# Designing a minibinder for a bacterial DUF6883 protein

Target sequence: MYSIISTQNSCHEPMAFLAQDAIIAEEKLTKYLLVPLPKDDKSKFLARAGYTLDNWQQLEQDLRTQVLTQPAEQIEITRYGQKYAIRACLRGINGVELNILTIWIVANNTTKFVTLVPDQGGNL

Starting binder sequence: MTEKEAKRAIEVIKKEYEGYKVENVEPAGYSSLFKGYLHVYFTLNGVEREANISKDNNVHLWFILDVDEQ

In silico complex, binder last:
Amino acid sequence: MYSIISTQNSCHEPMAFLAQDAIIAEEKLTKYLLVPLPKDDKSKFLARAGYTLDNWQQLEQDLRTQVLTQPAEQIEITRYGQKYAIRACLRGINGVELNILTIWIVANNTTKFVTLVPDQGGNL
Amino acid sequence: MTEKEAKRAIEVIKKEYEGYKVENVEPAGYSSLFKGYLHVYFTLNGVEREANISKDNNVHLWFILDVDEQ
């Protein structure tokens, strides 16, 4: 039960914090995000901040510590679960900062990372 | 979304993934994440996907969660 009556009730957008133990699958990083693809390639974008297959563990850690800790916007319910988005500035290994939008799904008490895309400022 | 926009979404997906097995292309209205983008679901080589399509027909593809996860 909560009794806090400060200004926390002024937000019109449904925001939440996702579970810290969210699953960021290794295969999403090593077989998708950091692999050059003929379509929807993320690897060149992430490489601007120094992320490569050789240091994929750092990308997982940075997503967890810099992105997953931010408020998530509730987007829509899908057949796979509740979709959330987190917009964040991701500071990479080489100090370059990337503006990203990350997508997460919550189902069956499990939170899973889906993807990231460049966030070009206010594209919502 | 309009019928013309729905047809455009289907045509863009089929053209973008020409040579792939594209099935069940379902236009889903406007994207809630990218202003002016169309939202579409489809199956690509047996895997369920969703995409956001820009006004210039650029496709932002997303992977749907693996069915073997938890």
């Amino acid at each position: 039960m909560y009794s806090i009556i400060s200004t926390q009730n002024s937000c019109h957008e449904p925001m939440a914090f996702l579970a810290q133990d969210a699953i960021i699958a290794e295969e999403k990083l090593t077989k998708y995000l950091l692999v050059p693809l003929p379509k929807d390639d993320k690897s060149k974008f992430l490489a601007r901040a120094g992320y490569t297959l050789d240091n994929w563990q750092q990308l997982e850690q940075d997503l967890r510590t810099q992105v997953l800790t931010q408020p998530a916007e509730q987007i829509e319910i899908t057949r796979y679960g509740q979709k959330y988005a987190i917009r964040a500035c991701l500071r990479g290994i080489n100090g370059v900062e990337l503006n990203i939008l990350t997508i997460w799904i919550v189902a069956n008490n499990t939170t899973k990372f889906v993807t990231l895309v460049p966030d070009q400022g206010g594209n919502l | 979304m309009t019928e013309k926009e729905a047809k455009r979404a289907i045509e863009v997906i089929k053209k973008e993934y020409e040579g792939y097995k594209v099935e069940n292309v379902e236009p889903a209205g406007y994207s809630s994440l990218f202003k002016g983008y169309l939202h579409v679901y489809f199956t690509l080589n047996g895997v369920e996907r969703e995409a956001n399509i820009s006004k210039d027909n650029n496709v932002h593809l997303w992977f749907i969660l693996d069915v073997d996860e938890q």

The target is a bacterial DUF6883 domain-containing protein. Its site combines hydrophobic strand residues (Ile75, Leu101, Ile103, Val117), a helix bearing Tyr32, and loops carrying Lys39, Asp40, Arg79 and Tyr80. All complexes here are computed models, and all outcomes are predictions rather than measurements.

Each step mutates the baseline, the best binder so far, and is compared with it. Residues belong to the binder unless marked as the target's.

## The binder's helix and loops

Step 1. What do Y20I in a loop and E26Y in strand 1 do?

Prediction: The pair ranks worse. Tyr20 only grazes target Pro38 beforehand, and Glu26 has no consistent partner. The variant cannot be placed reliably, and these sparse contacts do not explain the decline.

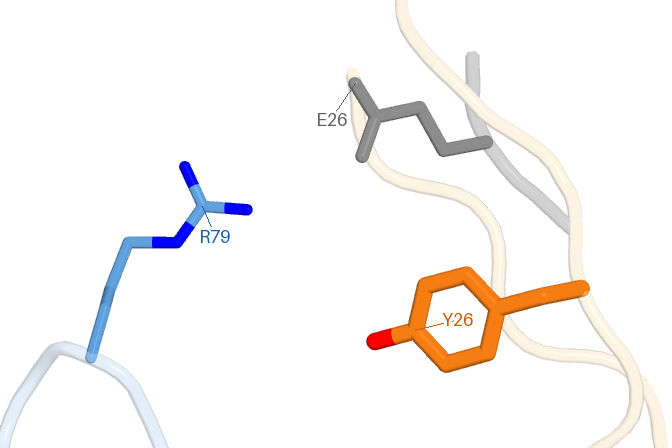
E26Y is overlaid on the earlier pose near target Arg79, with the old side chain gray, the new one orange and the target blue. Dashes in these pictures mark polar contacts in a single prediction; the text follows the consensus of the predictions, so the two can differ.

Step 2. How do F34V in a loop and E50M in strand 3 fare?

Prediction: They are predicted to be harmful. Valine shrinks the side chain resting on target Val117, while methionine cannot keep Glu50's salt bridge to target Lys83. Either could matter, but the new pose is uncertain.

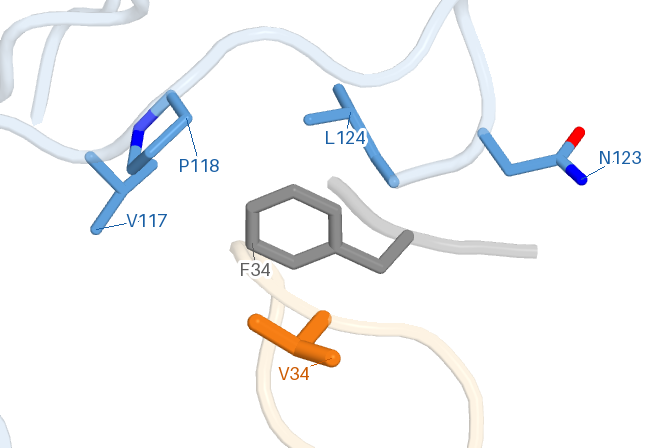
F34V is shown with target Val117, Pro118, Asn123 and Leu124.

Step 3. What about E16Y in the helix with D66G in the tail?

Prediction: This variant ranks better and becomes the baseline. Glu16's salt bridge to target Lys39 gives way to a tyrosine that lies against that lysine and hydrogen-bonds with it and target Asp40. A ring with a polar tip plausibly suits this loop, though Gly66, newly brushing target Tyr80, may contribute.

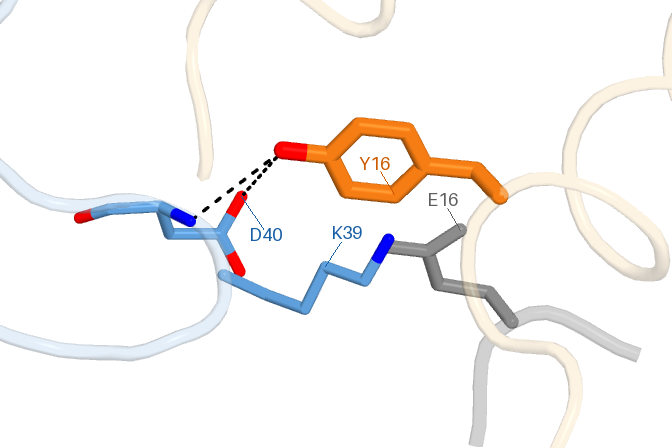
E16Y is shown with target Lys39 and Asp40.

Step 4. What follows from L33S and E69K in loops, with F63K in strand 4?

Prediction: The design ranks far worse. Leu33 nestles against target Ile75 and Leu101, whereas Phe63 and Glu69 lack stable partners in this baseline. Losing leucine's hydrophobic bulk is a likely cause, though no dependable pose emerges to support this.

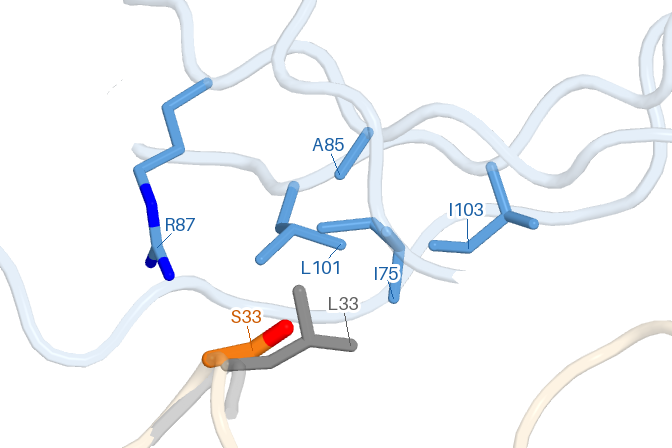
L33S is overlaid on the earlier pose among target Ile75, Arg87, Leu101 and Ile103.

## Binder strand 4 and the target's sheet

Step 5. How do L61K, F63V and L65P, in and just beyond strand 4, compare?

Prediction: Together they rank worse. Leu61's light touch on target Val117 becomes a lysine salt bridge to target Asp40, and position 63 stays unengaged. However, Pro65 loses target Tyr80, and in the shifted pose Phe34 leaves target Val117 and Asp119. These losses may outweigh the new charge pair.

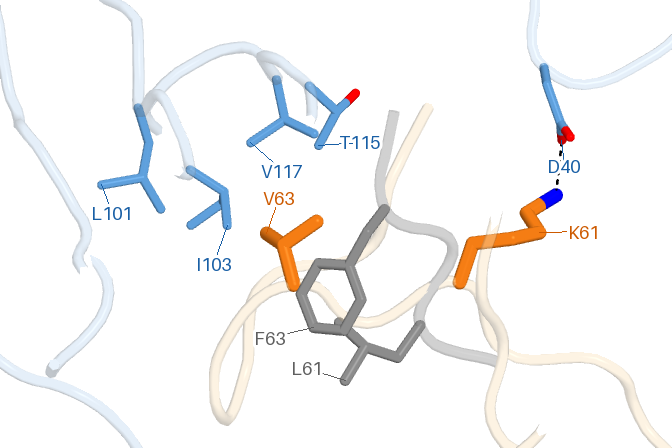
L61K and F63V are shown with target Asp40, Ile103 and Val117, the old binder overlaid on the new pose.

Step 6. What happens with L61S and W62I in strand 4?

Prediction: The pair is predicted to be helpful and is carried forward. In the outgoing baseline, Leu61 and Trp62 only skim the sheet. Ser61 now sits against target Val117, Ile62 meets target Asp40, and Phe63 gains target Thr115. Smaller side chains may let the strand settle closer.

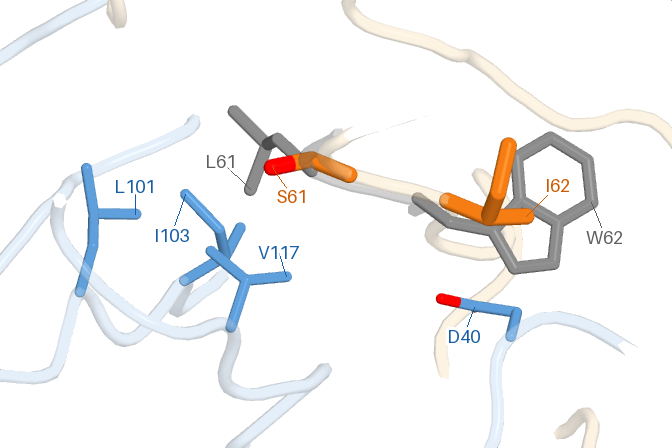
W62I and L61S are shown with target Asp40, Leu101, Ile103 and Val117.

Step 7. What do H60L, I62W and F63I do to the same strand?

Prediction: The result ranks far better and is the new baseline. The pose moves, and Leu60 rests on target Val117, whereas histidine met target Pro118 and Gln120. Position 62 leaves target Asp40, its tryptophan covering target Ile103, Thr115 and Val117, partly where Phe63 lay. Ile63 turns to target Tyr32, with backbone hydrogen bonds to it and target Lys28. The new neighbors may help seat the broad ring, but the credit is shared.

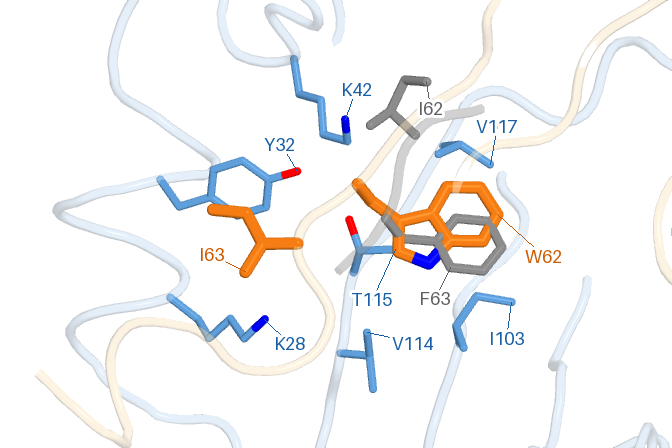
I62W and F63I are shown with target Lys28, Tyr32, Ile103, Thr115 and Val117.

Step 8. What comes of H39K in strand 2, together with W62T and L65D?

Prediction: This set is predicted to be very harmful. Lys39 turns a faint contact with target Glu76 into a salt bridge, and Asp65 still meets target Tyr80. Thr62 keeps target Thr115 but loses target Ile103 and Val117, suggesting that it is too small for this surface.

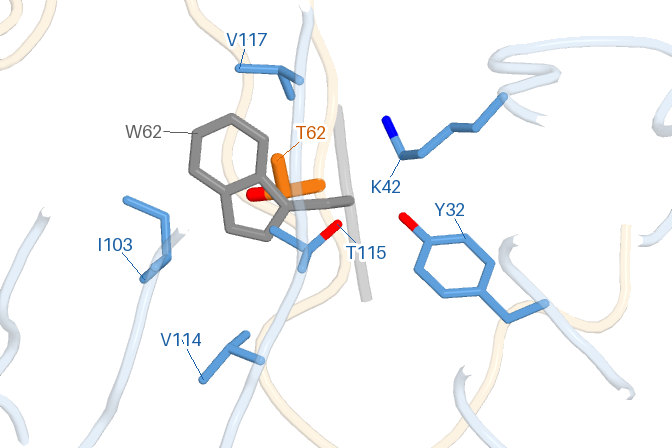
W62T is shown with target Ile103, Thr115 and Val117.

Step 9. How does W62Y fare alone?

Prediction: It ranks far worse. Tyrosine retains target Ile103 and Thr115 but trades target Val117 for Val114. This isolates position 62: an aromatic ring is not enough here, probably because tryptophan's larger, fused rings span the patch better.

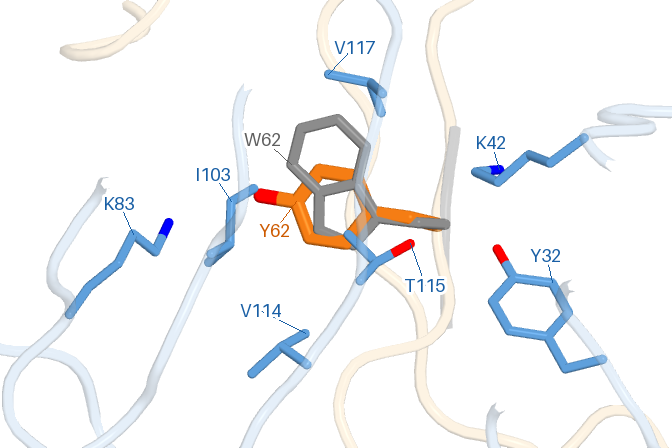
W62Y is shown with target Ile103, Val114, Thr115 and Val117.

## The target's loops and hydrophobic patches

Step 10. What does I64M, just past strand 4, change?

Prediction: It is predicted to be harmless, ranking about the same, so the baseline stays. Methionine leans on target Tyr80 as isoleucine does, and an added backbone hydrogen bond to target Lys28 brings no evident benefit.

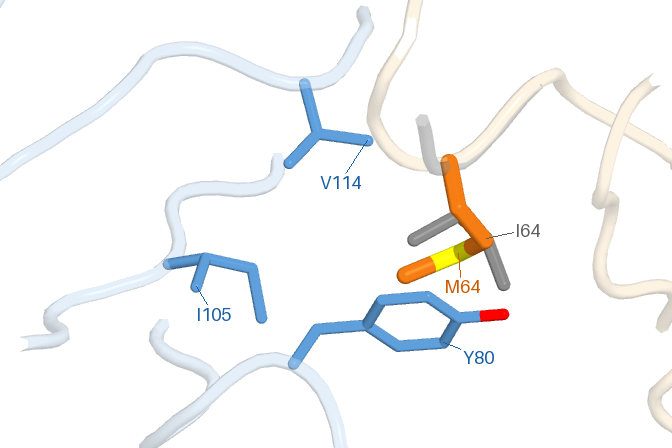
I64M is shown with target Tyr80, Ile105 and Val114.

Step 11. And Y16R in the helix, paired with I64V?

Prediction: The ranking is essentially unchanged, and neither mutation is kept. Arg16 preserves the backbone hydrogen bond to target Lys39 and replaces tyrosine's hydrogen bond to target Asp40 with a salt bridge. Val64 still touches target Tyr80. Both positions seem to allow some variety.

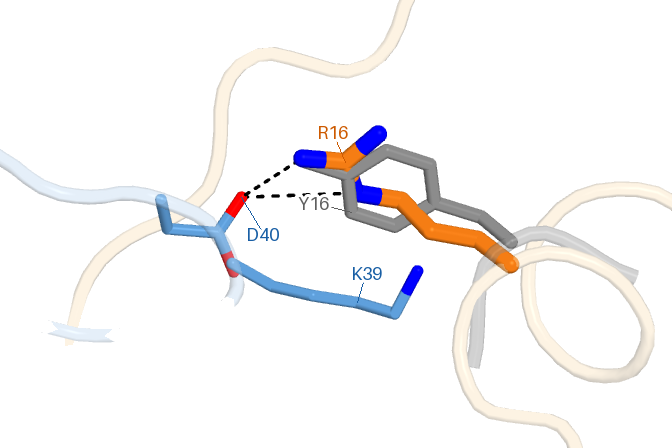
Y16R is shown with target Lys39 and Asp40.

Step 12. What if the loop mutation L33Y accompanies W62Y?

Prediction: The combination ranks worse. Tyr33 keeps leucine's partners and adds target Ala85 and Asn123, while Tyr62 again misses target Val117. The decline is milder than with W62Y alone, so Tyr33 may compensate in part.

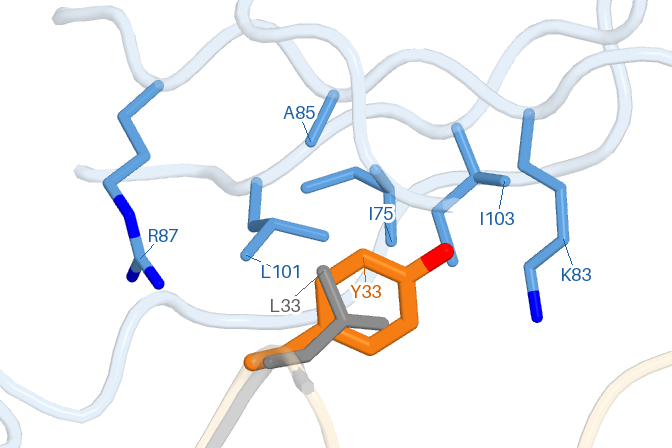
L33Y is shown with target Ile75, Ala85, Leu101 and Ile103.

Step 13. Where do Y41K in strand 2 and W62T leave the design?

Prediction: It ranks far worse. Lys41 gives up tyrosine's contact with target Tyr80 and scarcely reaches target Glu76. In an altered pose, Thr62 leaves the sheet and merely brushes target Tyr32. Losing tryptophan probably matters again, though Y41K may add to the cost.

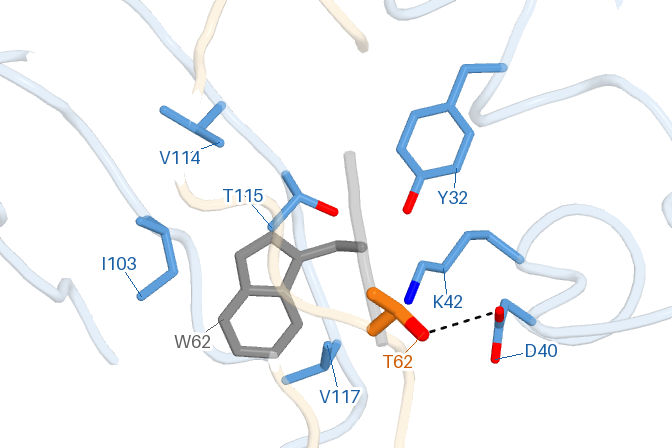
W62T is shown with target Tyr32, Ile103, Thr115 and Val117.

Step 14. What is the effect of L33D with I63W?

Prediction: These mutations are predicted to be very harmful. Asp33 abandons target Ile75, Leu101 and Ile103, forming a salt bridge with target Lys83 but approaching the like charge of target Glu76. Trp63 stays against target Tyr32, while Trp62 loses target Ile103. A charge seems ill suited to replace Leu33, although bulk at 63 may also interfere.

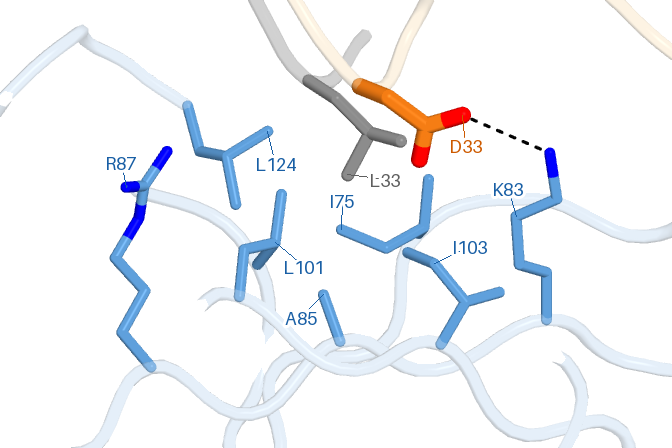
L33D is shown with target Ile75, Lys83, Leu101 and Ile103.

## Binder strand 3 and the target's Tyr80 loop

Step 15. What does E48Y in strand 3 do alone?

Prediction: It is predicted to be helpful and joins the baseline. Glu48 touches and hydrogen-bonds to target Tyr80. Tyr48 lies against both target Arg79 and Tyr80, hydrogen-bonding to the arginine. Its ring likely offers these flat groups more surface while retaining a polar tip.

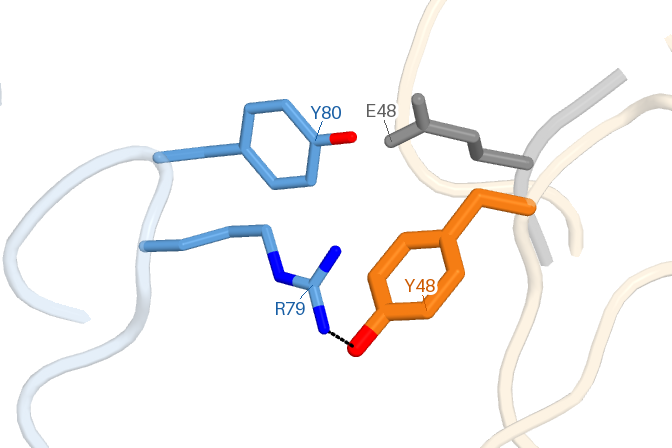
E48Y is shown with target Arg79 and Tyr80.

Step 16. How about V40A in strand 2, with Y48E and L65D?

Prediction: This variant ranks worse. Glu48 returns to target Tyr80 alone, Asp65 loses leucine's contact with that ring, and position 40 has no regular target partner either way. The result agrees with step 15, though any of the mutations could contribute.

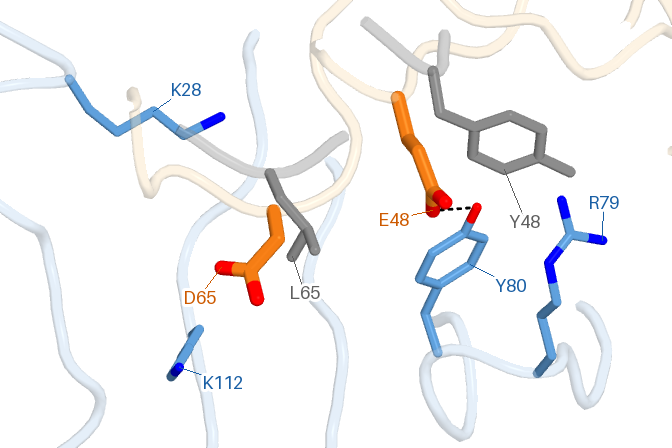
Y48E and L65D are shown with target Lys28, Arg79, Tyr80 and Lys112.

## The whole interface

The best design comes from step 15 and ranks far better than the start, with a confidently predicted interface. It carries E16Y, E48Y, H60L, L61S, F63I and D66G, with Trp62 restored.

Final binder sequence: MTEKEAKRAIEVIKKYYEGYKVENVEPAGYSSLFKGYLHVYFTLNGVYREANISKDNNVLSWIILGVDEQ

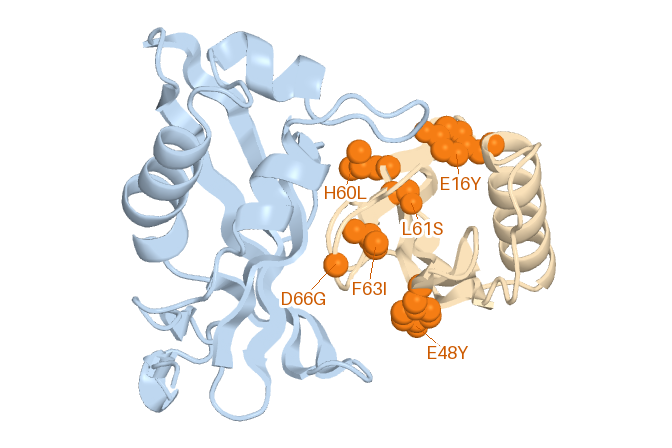
The final complex shows the target in pale blue and the binder in pale orange, with side chains that differ from the start as orange spheres.

The predictions favor a hydrophobic center, with Trp62 across target Ile103, Thr115 and Val117, and a sizable uncharged residue such as Leu33 against target Ile75 and Leu101. Leu60, Ser61 and Ile63 accompany this arrangement, though none is tested alone.

At the edges, they favor Tyr48 beside target Arg79 and Tyr80, and a hydrogen-bond donor at 16, tyrosine or arginine, facing target Asp40. Position 64 appears to accept isoleucine, methionine or valine.

They disfavor tyrosine or threonine at 62 once tryptophan is seated, and combinations that put serine or aspartate at 33. Above all, they argue against giving up hydrophobic contact with the target's sheet in exchange for a new salt bridge.